Researcher: The starting design is a 67-residue minibinder against a thioesterase from Francisellaceae.

The target sequence is: MMDQLKYFIYETKVLPKHIDPNNHLNNIVYLQWMQDIAIAHVKANGVFDVTEKYGLTWFAKKHTIEYLAQGFLGDDIIVVTWVESISKISTFRKYHIYRKSDKKLLCKADTLWVMVNAQKGRPAKIPTELVEIFDKYNDFEIDDVAKLI

The binder starts as: GNPFRLTAEDRAEMSREIREFLGLSPEQVKISFVTEEDDDGNQILIAPIIEISPAELDDIKRANGLR

The predicted pose of the binder on its target:
């Protein structure tokens, strides 16, 4: 409960539209889930509202998606995301994606999110108020993210 | 068996799907693939790496899923 603003947990399901003709989970679906949960997390923890207050937005500069095991039609999925670190202009966000039934880790991913001016689209410094939000929750560390699910 | 085996054709298709999802042109998205070789000599996908270089603010919003 105390750590829910640092670690954000979302449940979803592998649907027929996510499966390619060979009955494999389409790899693009992980990217879709990553974008959805990152947006949901920043809306839930106040990051989105503060970002808008300063006339800023976030730009997904780089995604890395590591596939570890296959998902199947009908699997219930748990996505866990958190900001691992922060620099002057960026955050490094991590994702773990699990199958709920057996807690199998299916995918690990990360995104480099860059702060940009919402009107001009140029990189901008992360305001101190946002840094304070991230620092407030960084005192909580967990050694195995799988324990949260 | 490994569902993450990728041919050159598979990599091209994945790249097309990623660009379509992001709504960006080939010049705006650089996609590379980290692979390992299994014991049989097949290339196993470890990770796609997707780097985005938007030209305009609308491209940033589109790549983030914001509209």
């Amino acid at each position: 409960m105390m750590d829910q603003l640092k670690y954000f947990i979302y449940e979803t399901k592998v649907l027929p539209k996510h499966i390619d003709p060979n009955n494999h989970l389409n790899n693009i679906v992980y990217l879709q889930w990553m974008q959805d949960i990152a947006i949901a997390h920043v809306k839930a923890n106040g990051v989105f509202d503060v970002t808008e207050k300063y006339g800023l937005t976030w730009f997904a500069k780089k995604h890395t998606i590591e596939y570890l095991a296959q998902g199947f039609l009908g699997d219930d999925i748990i996505v866990v995301t958190w900001v691992e670190s922060i620099s002057k202009i960026s955050t490094f966000r991590k994702y773990h994606i699990y199958r709920k039934s057996d807690k199998k880790l299916l995918c690990k991913a990360d995104t480099l999110w860059v702060m940009v001016n919402a009107q001009k689209g140029r990189p901008a410094k992360i305001p101190t108020e946002l840094v304070e939000i991230f620092d407030k929750y960084n005192d909580f560390e967990i050694d195995d993210v799988a324990k949260l699910i | 068996g490994n569902p993450f085996r990728l041919t050159a054709e598979d990599r091209a298709e994945m790249s097309r799907e990623i660009r379509e999802f992001l709504g960006l042109s080939p010049e705006q998205v650089k996609i590379s693939f980290v692979t390992e070789e299994d014991d049989d000599g097949n290339q196993i996908l470890i990770a796609p790496i997707i780097e985005i270089s938007p030209a305009e603010l609308d491209d940033i919003k589109r790549a983030n899923g914001l509209r």

How does it sit?

Modeller: Every structure and outcome we discuss is a computational prediction, not a measurement. The binder's second strand pairs with a target strand, with binder I46, P48, I50 and I52 making backbone hydrogen bonds to target Y67, I65, H63 and K61, respectively. The binder's first helix rests M14, I18 and F21 against the target helix that includes N27 through Q35. Its second helix covers target F59, with binder N64 hydrogen-bonding to the backbone on either side. In an early binder loop, P3 and F4 meet target Y67, A69 and Q70.

Researcher: Each round edits the working design, the best binder so far. True or false: F21->L, in the first helix, changes predicted binding very little.

Modeller: True. Phenylalanine lies against target I28, L31, Q32 and Q35. Leucine keeps all but Q35, while binder F4 picks up target L68. A smaller hydrophobic side chain seems adequate, but it offers no advantage, so F21 stays.

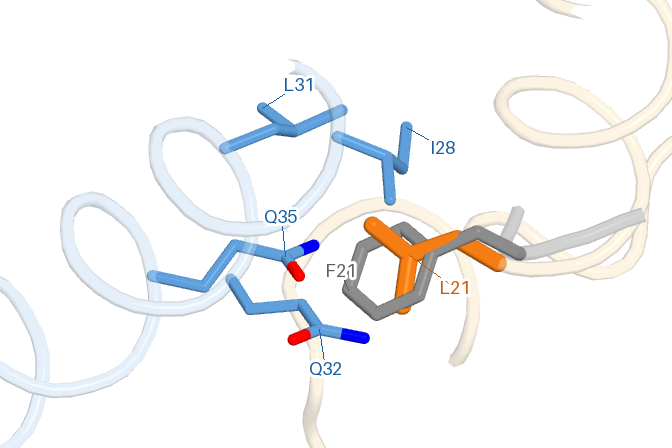
Binder edit F21->L, with the old side chain gray, the new one orange, and target I28, L31, Q32 and Q35 blue. Here and below, any dashes link polar atoms that lie close in one sampled model; the text follows the consensus of the predictions, so the two can differ.

Researcher: Is I50->N, in the second strand, a predicted gain, a loss or neutral?

Modeller: A loss. Isoleucine packs against target H63 as well as pairing with its backbone, whereas the variant cannot be placed reliably. Asparagine is polar and less suited to strands, which may undermine that pairing.

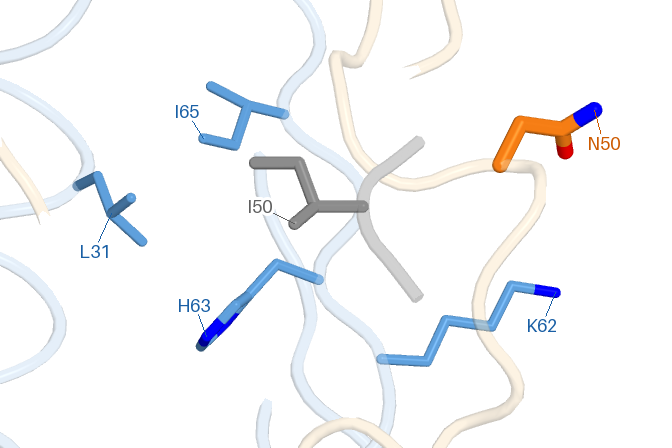
I50->N beside target L31, K62, H63 and I65.

Researcher: Sort I52->W, further along that strand: stronger binder, weaker binder or no change?

Modeller: A much weaker binder, by prediction. I52 rests on target F59 and bonds to the backbone of target K61. With tryptophan, no dependable arrangement emerges. Its double ring may fit poorly where a compact, branched side chain sat.

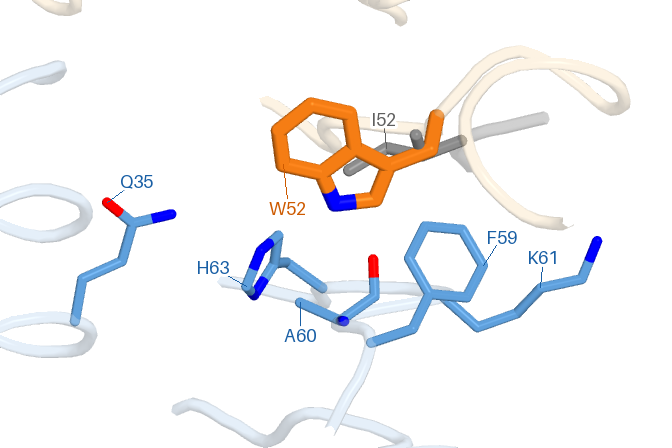
I52->W with target Q35, F59, A60, K61 and H63.

Researcher: Is it true that F4->Y, in the early loop, makes little difference?

Modeller: No, predicted binding deteriorates sharply. Phenylalanine contacts target Y67 and A69, but the tyrosine variant's placement is uncertain. Since the only addition is a hydroxyl, the site may lack room or a hydrogen-bond partner for it.

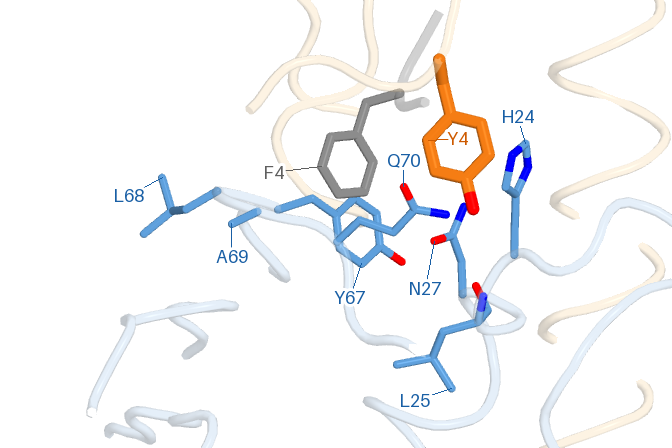
F4->Y among target H24, N27, Y67, A69 and Q70.

Researcher: Back on the strand, how would you label I50->V: gain, loss or neutral?

Modeller: A large predicted loss. The pairing and packing at target H63 give way to an unresolved binding mode. Valine keeps isoleucine's branching and preference for strands while being a carbon shorter, so strand preference alone appears insufficient here.

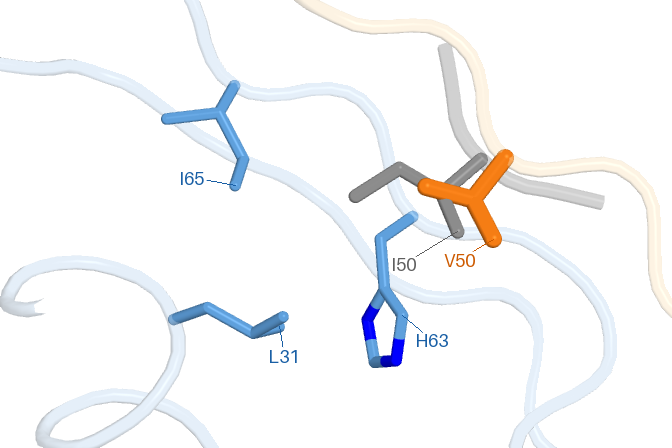
I50->V near target L31, H63 and I65.

Researcher: Does I52->H come out stronger, weaker or unchanged?

Modeller: Weaker in the prediction. No trustworthy pose shows whether histidine retains isoleucine's contacts with target F59 and K61. Together with tryptophan, this suggests that flat rings substitute poorly for an aliphatic side chain at this end of the strand.

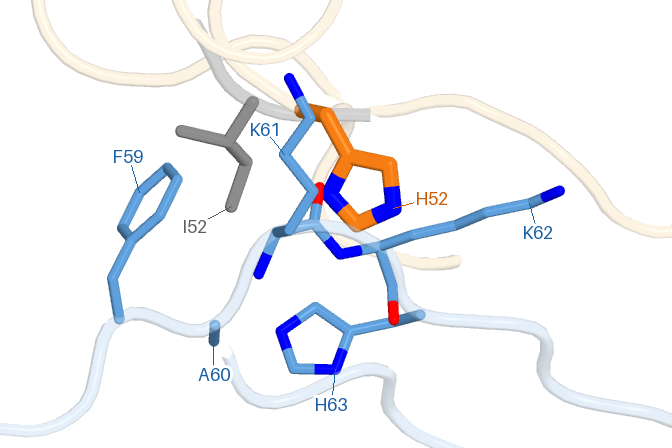
I52->H alongside target F59 through H63.

Researcher: True or false: E17->Y, in the first helix, leaves binding much as it is.

Modeller: False; modelled binding worsens. Glutamate only grazes target N26 and I28, and the tyrosine variant has no settled position on the target. A bulky ring may be awkward at this rim, though the contacts do not establish why.

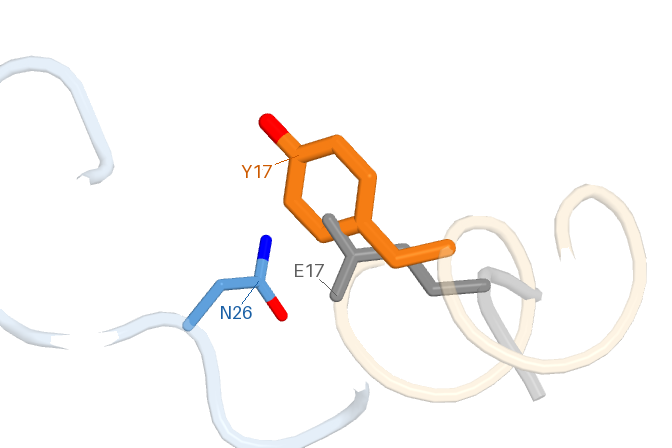
E17->Y next to target N26.

Researcher: And E17->Q at the same position: gain, loss or neutral?

Modeller: A predicted gain, and Q17 enters the working design. Glutamine brushes target N26 and I28 just as lightly as glutamate, so the contacts do not explain it. Removing the negative charge while keeping a similar size and a polar tip may help. Tyrosine also removes the charge, but changes the shape.

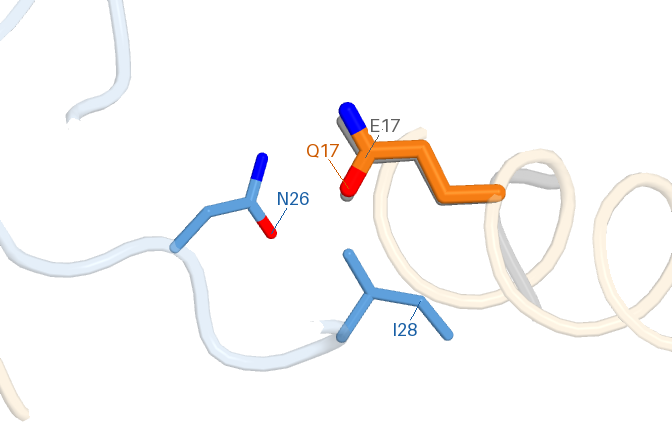
E17->Q with target N26 and I28.

Researcher: Where does N64->P, in the second helix, belong: stronger, weaker or no change?

Modeller: Weaker, as computed. Asparagine hydrogen-bonds to the backbone of target W58 and A60 and nestles against F59 and W113. Proline merely skims target Q35. Binder L57 also loses target A118, and binder A63 loses its hydrogen bond to target Q35, although binder K61 now reaches target Q119. Proline lacks the side-chain amide and may also distort the helix.

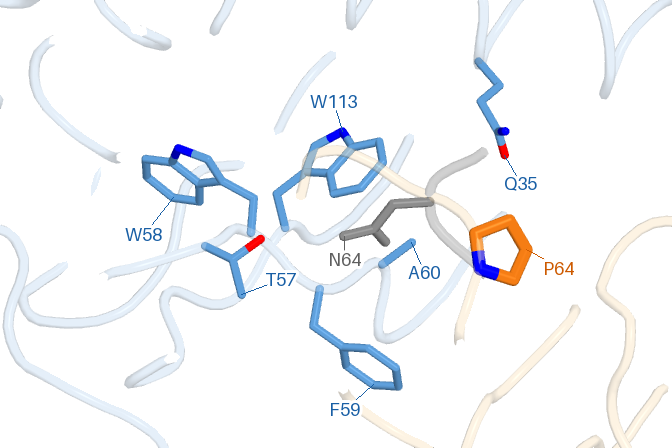
N64->P facing target Q35, W58, F59, A60 and W113.

Researcher: Would it be true to say I18->W, in the first helix, hardly matters?

Modeller: No, expected binding falls steeply. Isoleucine sits against target I28, whereas the tryptophan variant finds no convincing placement. The space between the two helices may be too tight for so large a ring.

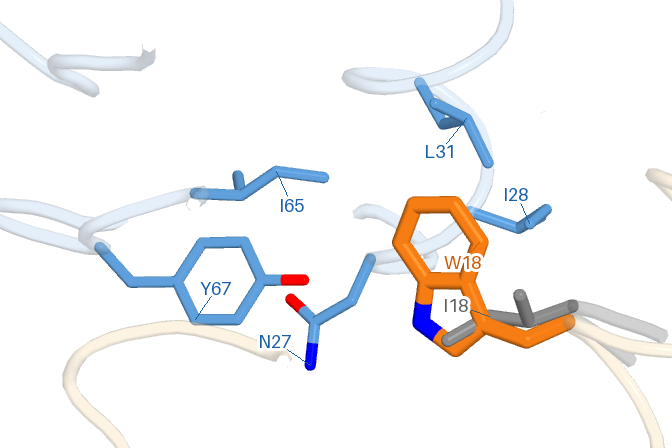
I18->W amid target N27, I28, L31, I65 and Y67.

Researcher: Label the loop edit F4->A as gain, loss or neutral.

Modeller: A computed loss. In the working design, F4 touches target Y67, L68 and A69, while alanine makes no lasting contact. Binder P3 also lets go of target Q70, and binder N64 of target F59. The phenyl ring seems to anchor this loop, with neither trimming nor an added hydroxyl tolerated.

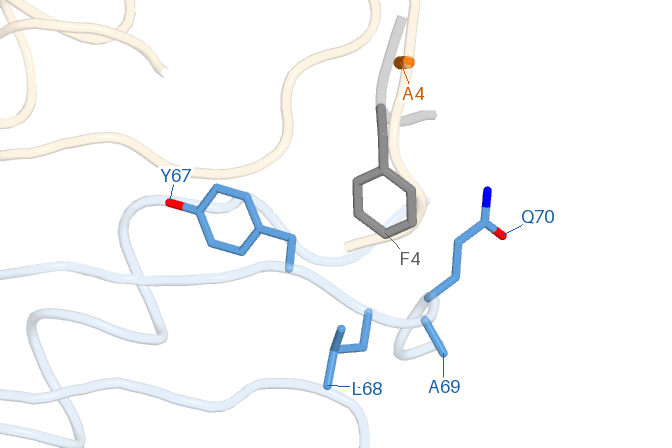
F4->A beside target Y67, L68, A69 and Q70.

Researcher: Does the strand edit I50->M give a stronger binder, a weaker one or no change?

Modeller: A far weaker one is predicted. Isoleucine's hold on target H63 has no clear counterpart, because the variant's pose is unreliable. Methionine is hydrophobic but longer, unbranched and flexible, so being greasy is apparently not enough either.

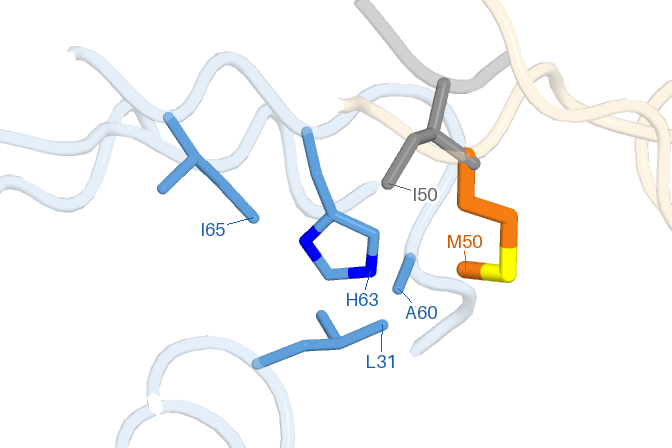
I50->M with target L31, A60, H63 and I65.

Researcher: True or false: swapping in the isomer, I50->L, changes little.

Modeller: False; predicted binding declines. Again the complex is too uncertain to say what happens at target H63. Leucine has the same volume but branches further from the backbone. Taken with asparagine, valine and methionine, it suggests that this position needs both the size and the shape of isoleucine.

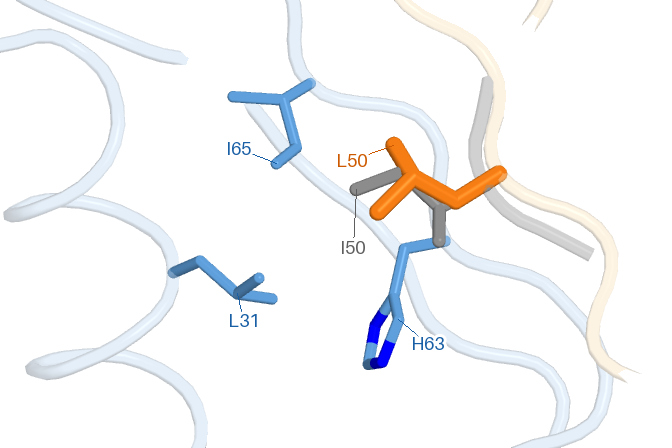
I50->L alongside target L31, H63 and I65.

Researcher: P54->M alters the loop after that strand. Gain, loss or neutral?

Modeller: A loss in modelled binding. Proline rests on target F59. Methionine instead meets target A60, K61 and H63, with a backbone hydrogen bond to that lysine, and the binder shifts. Binder M14, L22 and V34 gain target Y67, L31 and E66, respectively, but binder P3 loses target Q70, and binder F21 loses target L31 and Q35. Proline's rigidity may hold the binder in register, and the new contacts do not appear to compensate.

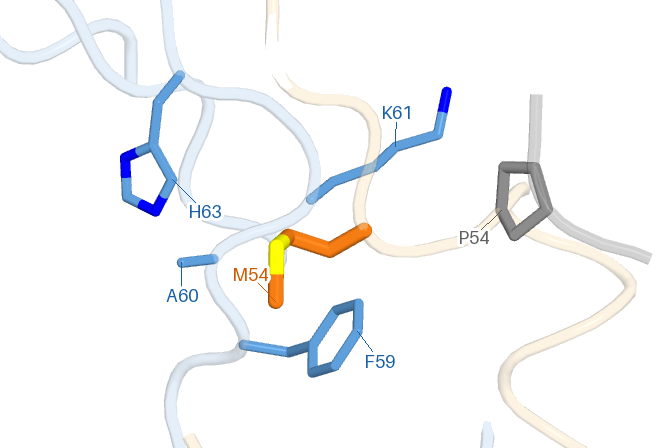
P54->M near target F59, A60, K61 and H63.

Researcher: Sort N64->Y, in the second helix: stronger, weaker or unchanged?

Modeller: Predicted to be weaker. Asparagine's small amide reaches the backbone of target W58 and A60, while the tyrosine variant cannot be positioned with confidence. Like proline, tyrosine probably cannot reproduce that hydrogen-bond geometry.

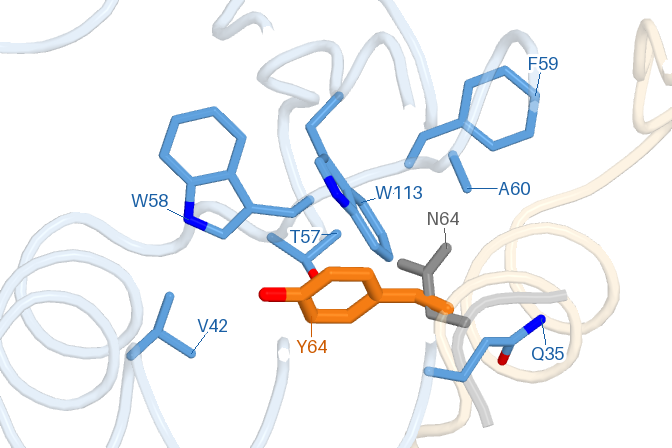
N64->Y among target Q35, W58, F59, A60 and W113.

Researcher: Is it true that P48->V, in the second strand, has little effect?

Modeller: No, predicted binding improves greatly, and V48 joins Q17 in the working design. Proline pairs with the backbone of target I65 and touches both I65 and Y67. Valine keeps the hydrogen bond and the Y67 contact. Binder M14 gains target Y67, while binder F21 and I46 lose target I28 and E66, respectively.

Those exchanges hardly explain so large a gain. A plausible reason lies in the backbone: proline restricts strand geometry and has no amide hydrogen, whereas valine favors an extended strand and may steady the edge presented to the target.

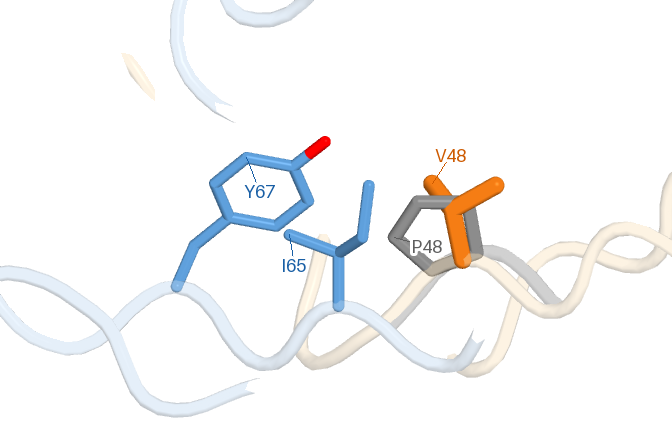
P48->V with target I65 and Y67.

Researcher: Is K61->L, in the binder's second helix, a gain, a loss or neutral?

Modeller: Neutral for predicted binding, so the lysine stays. It has no consistent contact, whereas leucine reaches the target's K61 and P123. Binder L22 gains target L31, and the backbone of binder I52 gains a hydrogen bond to target K61. However, binder L57, I60 and A63 lose their links to target A118, F59 and Q35, respectively. The changes seem to cancel.

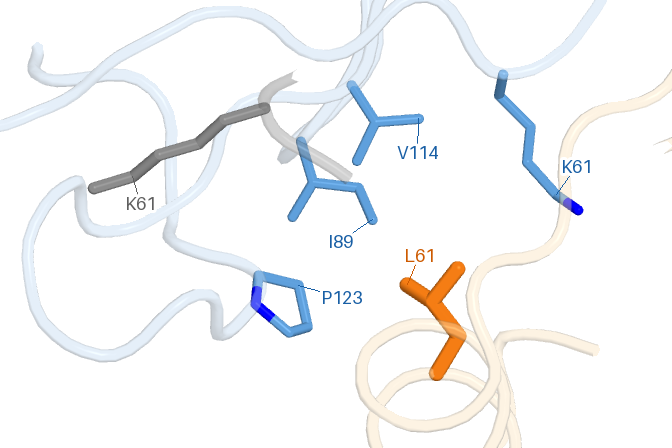
Binder K61->L beside target K61, I89, V114 and P123.

Researcher: And G65->S, in the loop after that helix: stronger, weaker or no change?

Modeller: No appreciable change is predicted, and glycine is retained. It lightly touches target Q35 and I39, while serine makes no persistent contact. Binder A63 loses its bond to target Q35, and binder N64 loses its bond to target A60 and its packing against W113. Some individual contacts here thus appear dispensable, even though replacing N64 is costly.

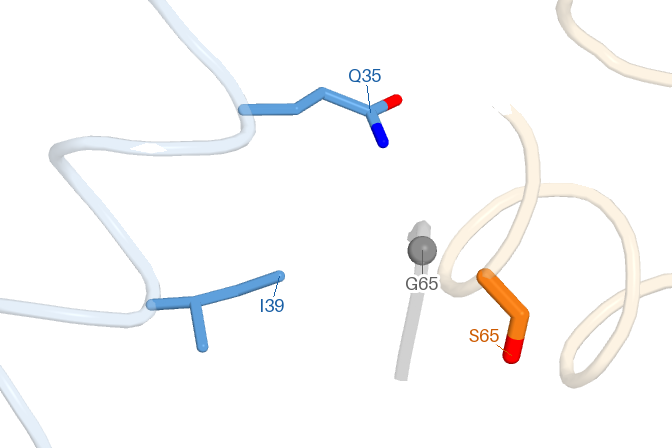
G65->S near target Q35 and I39.

Researcher: Which design is best overall?

Modeller: The one carrying E17->Q and P48->V. It is predicted to bind far better than the start, with a confidently modelled interface.

Its sequence is: GNPFRLTAEDRAEMSRQIREFLGLSPEQVKISFVTEEDDDGNQILIAVIIEISPAELDDIKRANGLR

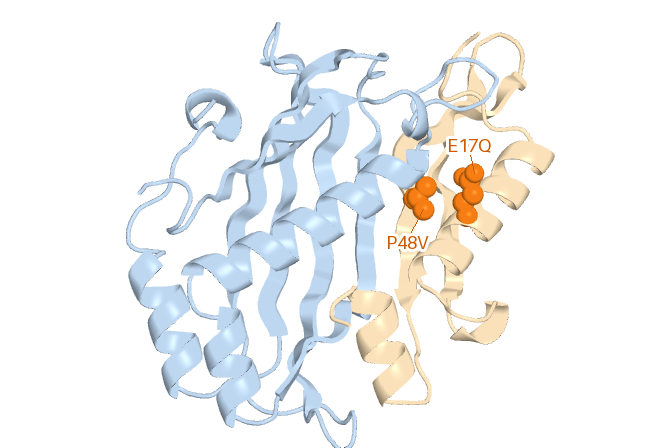
The whole final complex, with the target pale blue, the binder pale orange, and the side chains from E17->Q and P48->V as orange spheres.

Researcher: What does this target want from a binder?

Modeller: The predictions favor a regular strand paired with target K61, H63, I65 and Y67. On the binder, that means valine rather than proline at 48, isoleucine at 50 and 52, and proline kept in the following loop at 54.

Around that strand, they favor binder F4 against target Y67 and A69, a compact I18 against target I28, and phenylalanine or leucine at binder position 21. Glutamine suits the rim at binder position 17, and binder N64 supplies a small amide for the target backbone around F59.

They disfavor bulky rings at binder positions 17, 18, 52 and 64, proline at 64, and trimming or hydroxylating F4. Even close relatives of isoleucine lower predicted binding at 50, so side-chain shape appears to matter alongside hydrophobicity.